Scientist: The target is a ubiquitin-like domain-containing protein from Prunus.

Target sequence: MGVGRRVPVGAQRNMLGVPKRPTRILLLVKDPWENFIVFRIKRSTQLKKLLIAYCDKKSVELDNMRFVHNGRLVRPNLTPDEHEMESGDVIYAFPVLLG

Starting minibinder sequence: GESKADELAFVVKLESGYSRAQMRRIGIAKLLEFDPDLVIEMVIVRPHDPKRENVLIAVVAALRKDAPDTEKEDVVIVETHTYTLPPLQ

A model of the two together, with the target as the first chain:
């Protein structure tokens, strides 16, 4: 039974038994109303693509949202690797209040 | 022709009374009850909010056994199911 070319997170090991770094990770985006949307994203893909997908799903404008990971604002031009994100991490999404 | 999710994530939320081991078992059980052919990819139990230690979530992610390879996709929205469990007491 093959799962094709899918690689489960944490299931691969190098020849020394050390877990291989998966090319894709799972990130959760949580809104202030306790809803989660889970994304799978390549470690090398700019987070902007994830943020745009989130905003499209929620029917909101990217410019009206802030995203925070580990206490820092998410920079859309960075990748999960550059933000030091790991699978299972939560990105907190909240609207910027309009005046 | 329809978009069918090949990957699922179960987010099980509860307010108190469960150990991390119980959360793992419940999360896995909920996912396999939904579809016993899912291949579990990840199980994480963490606080819902760092400031509210008594509220936990279990994130159980799995792939469908017959799922097509999506390695070409840069970002995939994972079919997300959320359950809130009553406190054990």
């Amino acid at each position: 039974m093959g799962v094709g070319r899918r690689v489960p997170v944490g299931a691969q090991r190098n020849m020394l038994g050390v877990p291989k770094r998966p090319t894709r990770i799972l990130l959760l985006v949580k809104d202030p109303w306790e809803n989660f949307i889970v994304f799978r994203i390549k470690r090398s893909t700019q987070l902007k693509k994830l943020l745009i997908a989130y905003c499209d799903k929620k029917s909101v404008e990217l410019d009206n949202m802030r995203f925070v990971h580990n206490g820092r604002l998410v920079r859309p031009n960075l990748t999960p690797d550059e933000h030091e994100m790991e699978s299972g991490d939560v990105i907190y999404a909240f609207p910027v209040l309009l005046g | 022709g329809e978009s069918k999710a090949d990957e699922l994530a179960f987010v099980v939320k509860l307010e108190s009374g469960y150990s991390r081991a119980q959360m793992r078992r419940i999360g896995i059980a909920k996912l396999l009850e939904f579809d016993p052919d899912l291949v579990i990819e990840m199980v994480i139990v963490r606080p819902h909010d760092p400031k509210r230690e008594n509220v936990l979530i279990a994130v159980v992610a799995a792939l469908r056994k017959d799922a097509p390879d999506t390695e070409k996709e840069d970002v995939v929205i994972v079919e997300t199911h959320t359950y809130t469990l009553p406190p054990l007491q």

Every structure and binding outcome here is computed, not measured.

The first candidate carries p.Met42Glu, in the binder's second strand. How does it fare?

Colleague: It is predicted to bind better and becomes the template, the design that further changes build on. Met42 rests against target Leu26 and Ser87, whereas glutamate forms a salt bridge with target Arg40 and a hydrogen bond to Ser87. Binder Glu41 also picks up target Arg6 and Val9. The new polar contacts may help, but their effect cannot be separated from these nearby shifts.

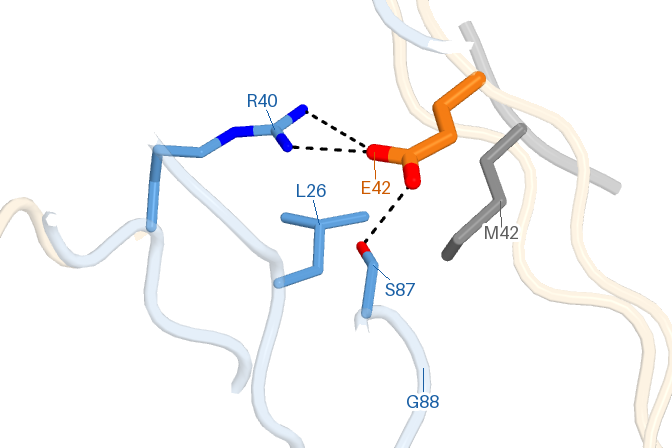
Binder p.Met42Glu, with the old side chain in gray, the new one in orange, and target Leu26, Arg40, Ser87 and Gly88 in blue. Each close-up shows one of several predicted models, with close polar atoms joined by dashes; the text goes by what most predictions agree on, which may be fewer bonds.

Scientist: With Glu42 in place, what does p.Val76Ile do in the fourth strand?

Colleague: Predicted affinity is about the same, so valine stays. Both residues hydrogen-bond to target Arg40 backbone to backbone, an interaction that makes no use of isoleucine's extra carbon.

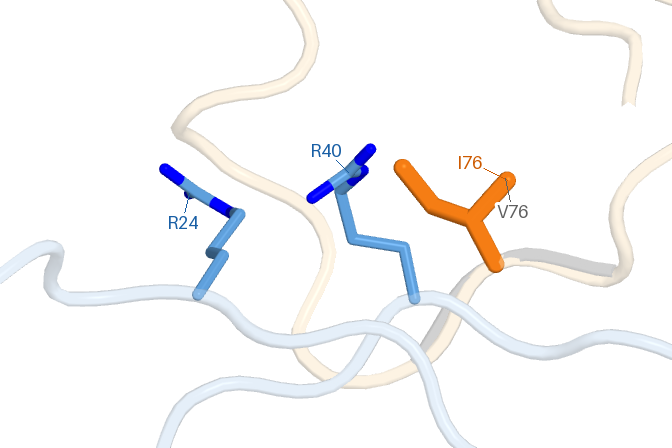
Binder p.Val76Ile beside target Arg24 and Arg40.

Scientist: And p.Thr70Ser, in the loop before that strand?

Colleague: The predicted effect is neutral, and the template is unchanged. Thr70 only grazes target Arg24, and the smaller serine has no lasting target contact, so there seems to be little to lose.

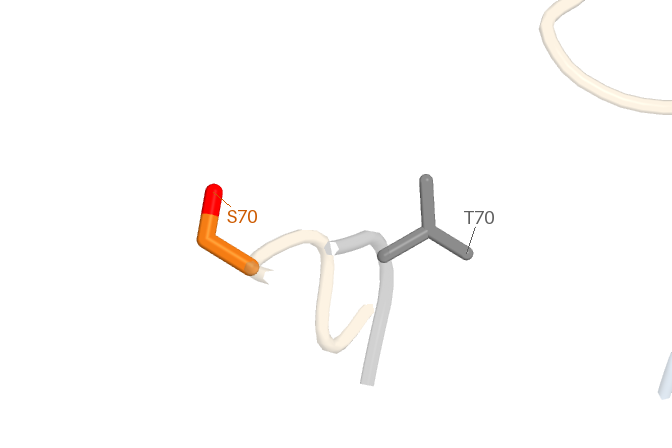
Binder p.Thr70Ser, with the old binder overlaid on the new pose and no target residue near enough to draw.

Scientist: What about p.Lys13Met, in the first strand?

Colleague: It is predicted to bind about as well, so Lys13 remains. Lysine brushes target Glu34 and Phe36, while the nonpolar methionine settles against Phe36. Binder Glu41 loses its links to target Arg6 and Val9, with no evident net cost.

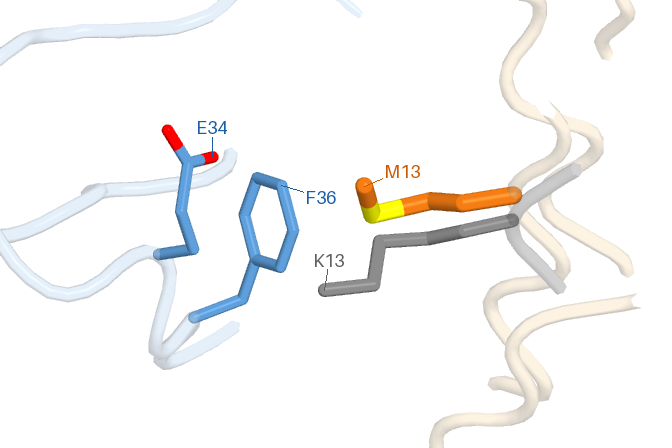
Binder p.Lys13Met with target Glu34 and Phe36.

Scientist: In the same strand, how does p.Glu7Tyr compare?

Colleague: Predicted affinity is lower, and the template keeps Glu7. Glutamate forms a salt bridge with target Arg40. Tyrosine lies against that arginine but cannot balance its charge, which is a plausible cause. Binder Glu41 again lets go of target Arg6 and Val9, though the previous candidate tolerates that loss.

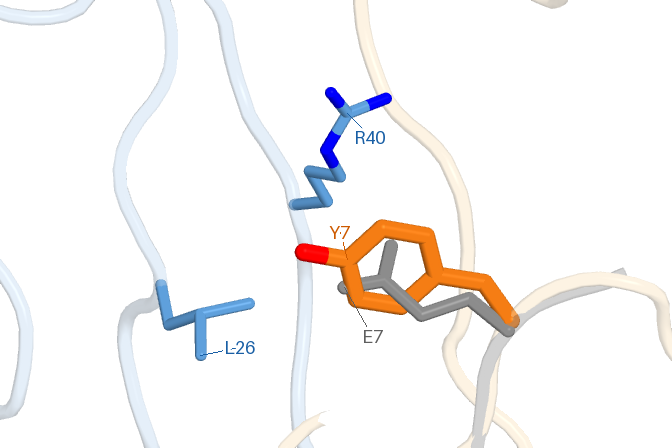
Binder p.Glu7Tyr near target Leu26 and Arg40.

Scientist: What happens with p.Ile44Ser, in the second strand?

Colleague: This change is computed to be unfavorable and is not kept. Isoleucine fits against the target loop at Ser87 and Gly88, which the short, polar serine hardly reaches. The lost packing probably matters, since the candidate falls behind even though binder Arg46 gains a salt bridge with target Asp89.

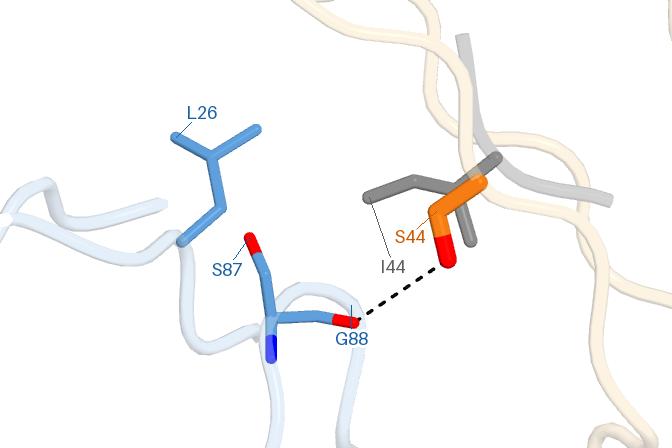
Binder p.Ile44Ser with target Leu26, Ser87 and Gly88.

Scientist: Back in the binder loop, what does p.Glu73Asp do?

Colleague: It is expected to leave affinity much as it is, so Glu73 stays. Glutamate has only glancing contact with target Arg24 and Lys42. Aspartate keeps the charge on a shorter side chain and makes a backbone hydrogen bond to Arg24, without apparent benefit.

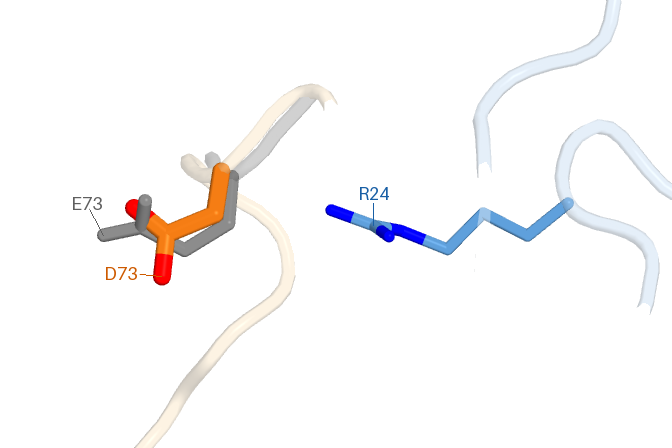
Binder p.Glu73Asp beside target Arg24.

Scientist: How about p.Thr70Gly, which removes that side chain altogether?

Colleague: The change is computed to be neutral and is set aside. Glycine gives up threonine's faint contact with target Arg24. Binder Glu41's links to target Arg6 and Val9 vanish too, a further sign that they contribute little.

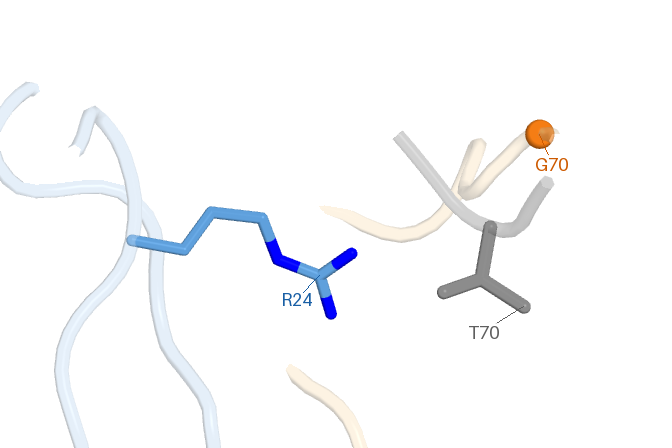
Binder p.Thr70Gly with target Arg24.

Scientist: What is the outcome for p.Met23Ala, in the binder's first helix?

Colleague: Predicted affinity is higher, and Ala23 joins Glu42 in the template. Neither methionine nor alanine is in sustained contact with the target, so local contacts do not explain the result. Elsewhere, binder Thr82 now meets target Phe36. The smaller side chain might let the binder settle differently, but that is only an inference.

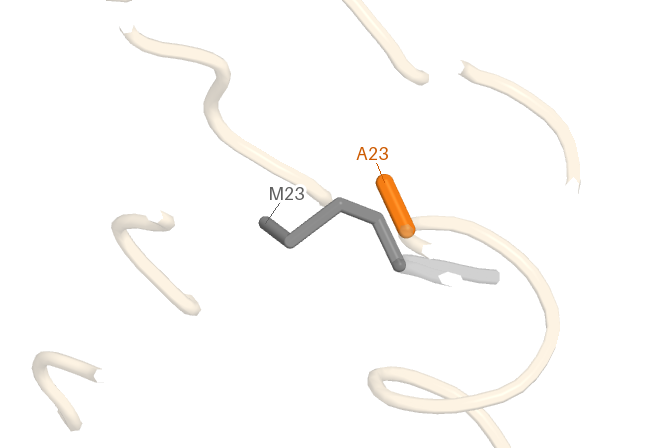
Binder p.Met23Ala, with no target residue close enough to show.

Scientist: On this new template, how does p.Val76Ile fare?

Colleague: The predicted effect is again neutral, and Val76 is retained. The backbone bond to target Arg40 holds with either residue. Binder Glu73 gains a backbone hydrogen bond to target Arg24, while binder Ile77 loses touch with target Lys57.

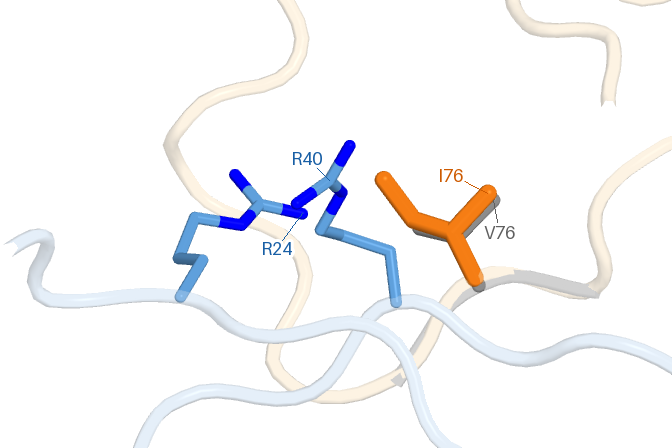
Binder p.Val76Ile with target Arg24 and Arg40.

Scientist: Further along the fourth strand, what about p.Val78Tyr?

Colleague: It is expected to enhance affinity and is carried forward with Ala23 and Glu42. Valine pairs its backbone with target Val38 and sits against target Val38, Phe39 and Arg40. Tyrosine preserves all of that, reaches target Leu26 and adds a hydrogen bond to Arg40. A large ring with a polar tip seems well suited to a patch where nonpolar side chains adjoin an arginine.

Nearby, binder Glu42 gains contact with target Leu26, and binder Ile77 and Thr80 with target Ile37. Binder Glu7 loses its salt bridge to Arg40, so that pairing appears dispensable in this setting.

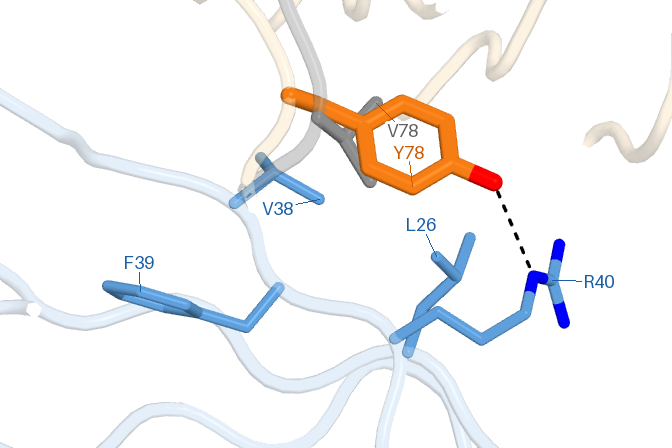
Binder p.Val78Tyr among target Leu26, Val38, Phe39 and Arg40.

Scientist: With Tyr78 in the template, what does the loop change p.Lys72Arg do?

Colleague: Predicted affinity holds steady, so Lys72 stays. Both residues are positively charged and hydrogen-bond to target Lys42 through the backbone, which may be why they are interchangeable.

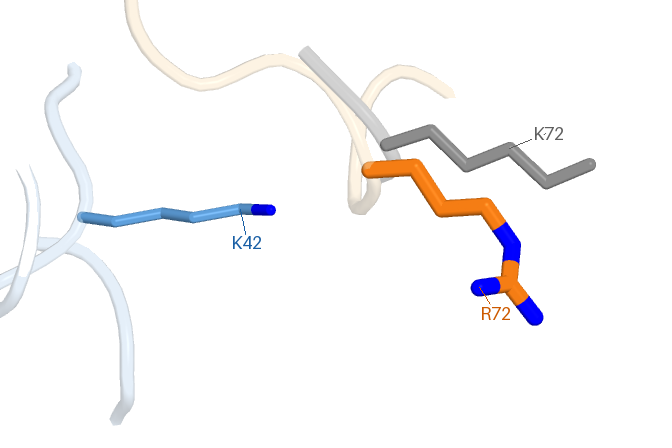
Binder p.Lys72Arg beside target Lys42.

Scientist: Returning to binder position 42, how does p.Glu42Leu compare?

Colleague: It is predicted to bind about equally well, and glutamate remains. Leucine keeps the contact with target Leu26 but gives up the salt bridge to target Arg40 and the hydrogen bond to target Ser87. Binder Thr70 switches its hydrogen bonding from target Arg24 to Arg40, and binder Val76 closes against Arg40, perhaps compensating. A negative charge at position 42 therefore does not look essential in this template.

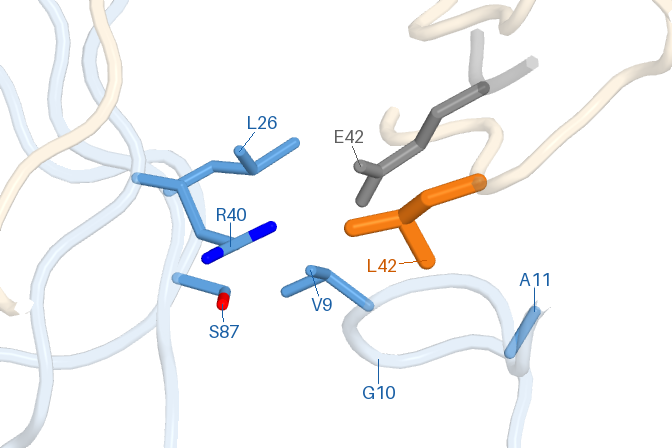
Binder p.Glu42Leu with target residues including Val9, Leu26, Arg40 and Ser87.

Scientist: And p.Glu73His, in the loop?

Colleague: No real shift in affinity is predicted, and the template stands. Like glutamate, histidine only skims target Arg24 and Lys42, so this side chain is probably too peripheral for its charge to matter.

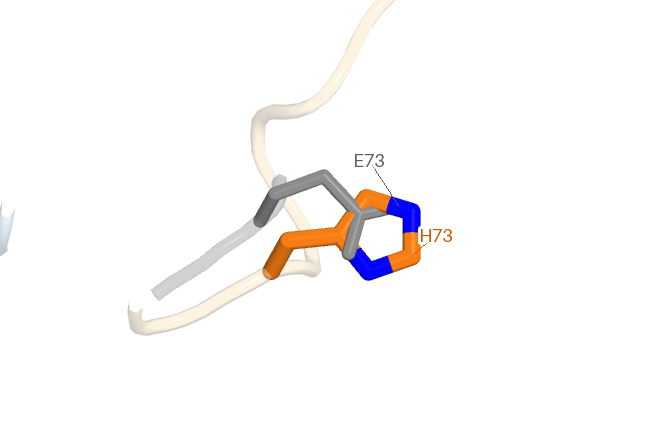
Binder p.Glu73His, with no target residue within drawing range.

Scientist: Next door, what is the effect of p.Asp74Asn?

Colleague: It is computed to be neutral, so Asp74 is kept. Asparagine loses aspartate's salt bridges with target Lys42 and Lys49, but retains the backbone pairing with Lys42 and the contact with target Thr45. Surface salt bridges compete with water and often add little, which may be the case here.

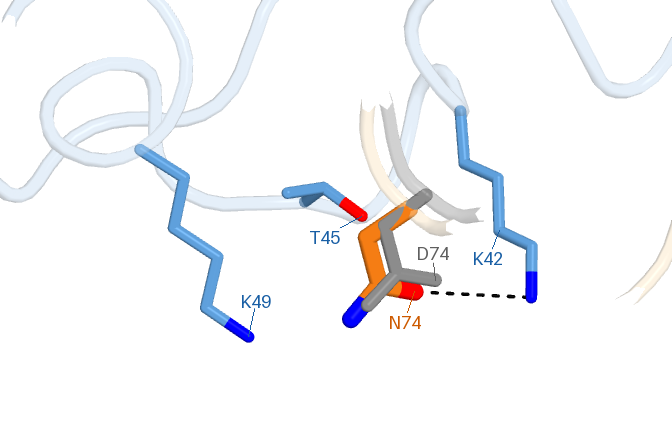
Binder p.Asp74Asn with target Lys42, Thr45 and Lys49.

Scientist: How does the candidate with p.Ile77Leu, in the fourth strand, turn out?

Colleague: Its predicted affinity is similar, and isoleucine stays. Ile77 touches target Ile37, Phe39 and Lys57, while leucine keeps only Phe39. A nonpolar group against that ring may be enough, although new contacts elsewhere with target Arg5 and Arg6 could mask a loss.

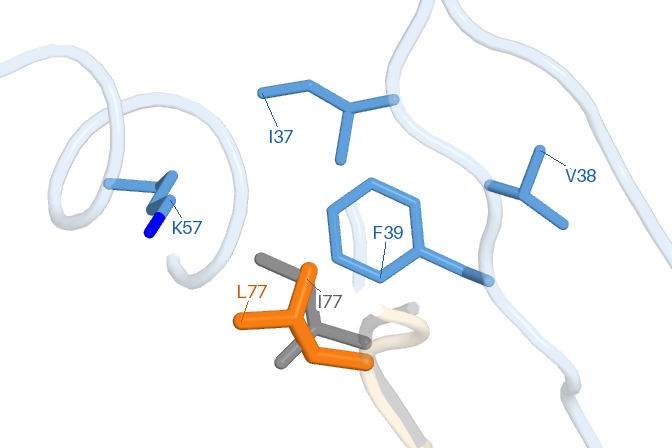
Binder p.Ile77Leu near target Ile37, Val38, Phe39 and Lys57.

Scientist: What about p.His48Asp, in the loop after the second strand?

Colleague: The predicted effect is neither positive nor negative, so His48 remains. Histidine hydrogen-bonds to target Lys30. Aspartate makes a salt bridge with that lysine but also brings its negative charge close to target Glu34, and the attraction and repulsion may cancel.

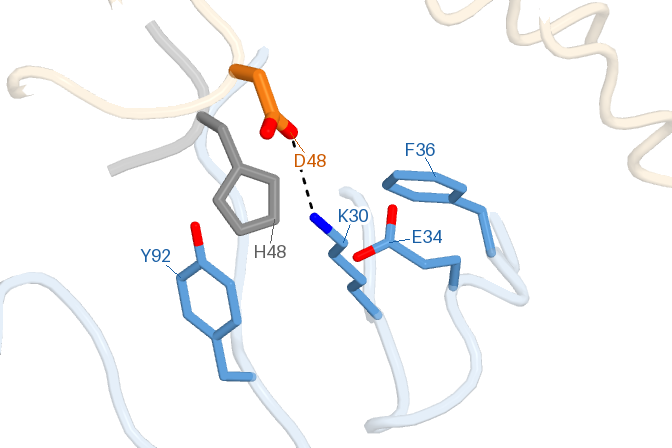
Binder p.His48Asp with target Lys30, Glu34, Phe36 and Tyr92.

Scientist: At the start of the fourth strand, what does p.Val75Asp do?

Colleague: It is predicted to bind far worse, and the template keeps Val75. Valine nestles against target Ile41, Lys49 and Leu50. Aspartate still touches Ile41 and Lys49, and even forms a salt bridge with the lysine, but loses Leu50. The likely problem is the cost of stripping water from a charged group to fit it into a largely nonpolar site. Binder Ile57 also parts from target Phe36, and binder Thr70 from target Arg24, suggesting a wider disturbance.

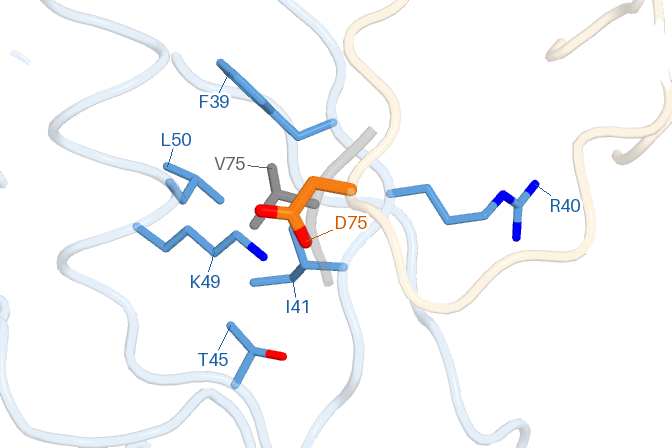
Binder p.Val75Asp among target residues including Phe39, Ile41, Lys49 and Leu50.

Scientist: And p.Val59Ala, in the third strand?

Colleague: Affinity is expected to stay about level, so the change is not adopted. Valine rests on target Leu28, which alanine scarcely reaches. Binder Val11 also covers Leu28 in the template, possibly making the loss easier to absorb.

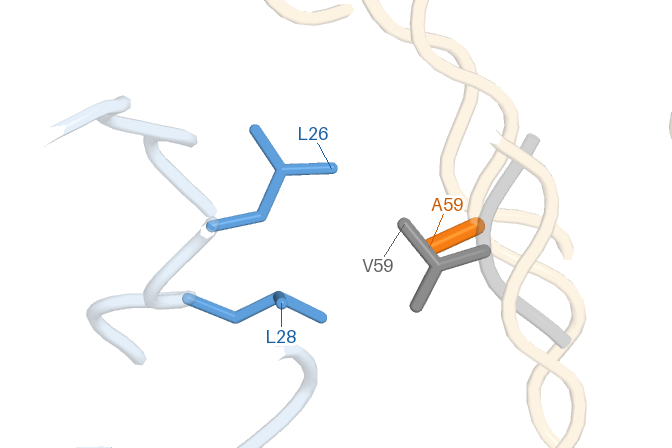
Binder p.Val59Ala with target Leu26 and Leu28.

Scientist: Which design ranks best overall?

Colleague: The template carrying p.Met23Ala, p.Met42Glu and p.Val78Tyr. It is predicted to bind far better than the start, and its interface is modelled with confidence.

Final sequence: GESKADELAFVVKLESGYSRAQARRIGIAKLLEFDPDLVIEEVIVRPHDPKRENVLIAVVAALRKDAPDTEKEDVVIYETHTYTLPPLQ

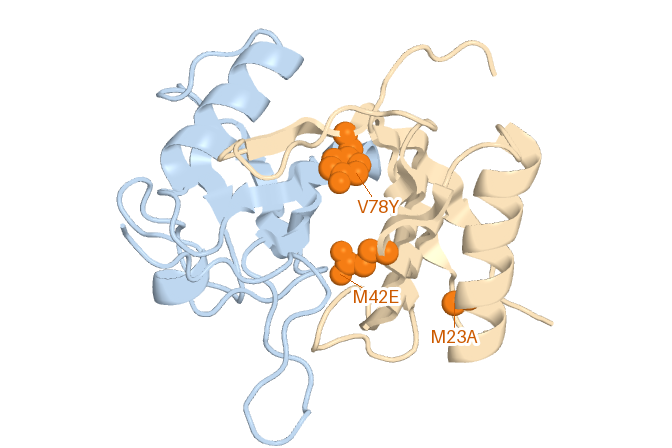
The whole final complex, with the target in pale blue, the binder in pale orange and the side chains that differ from the start as orange spheres.

Scientist: So what does this target want from a binder?

Colleague: The predictions favor backbone pairing of binder positions 74, 76 and 78 with target Lys42, Arg40 and Val38, supported by well-fitted side chains. They favor nonpolar valine at binder position 75, facing target Ile41 and Leu50, and tyrosine at 78, spanning target Leu26 and Arg40. Binder position 44 does better with isoleucine's bulk against target Ser87 and Gly88. At 42, glutamate outranks methionine, though leucine matches it in the later template. Alanine is preferred at 23, away from the interface, for reasons that remain unclear.

The binder changes to avoid are aspartate at 75 above all, a small polar residue such as serine at 44, and tyrosine at 7, at least alongside Val78. The substitutions at binder loop positions 48, 70, 72, 73 and 74 make little predicted difference, as do those at strand positions 13, 59, 76 and 77. A new salt bridge alone is an unreliable guide here: the predictions favor polar contacts that come with the packing intact.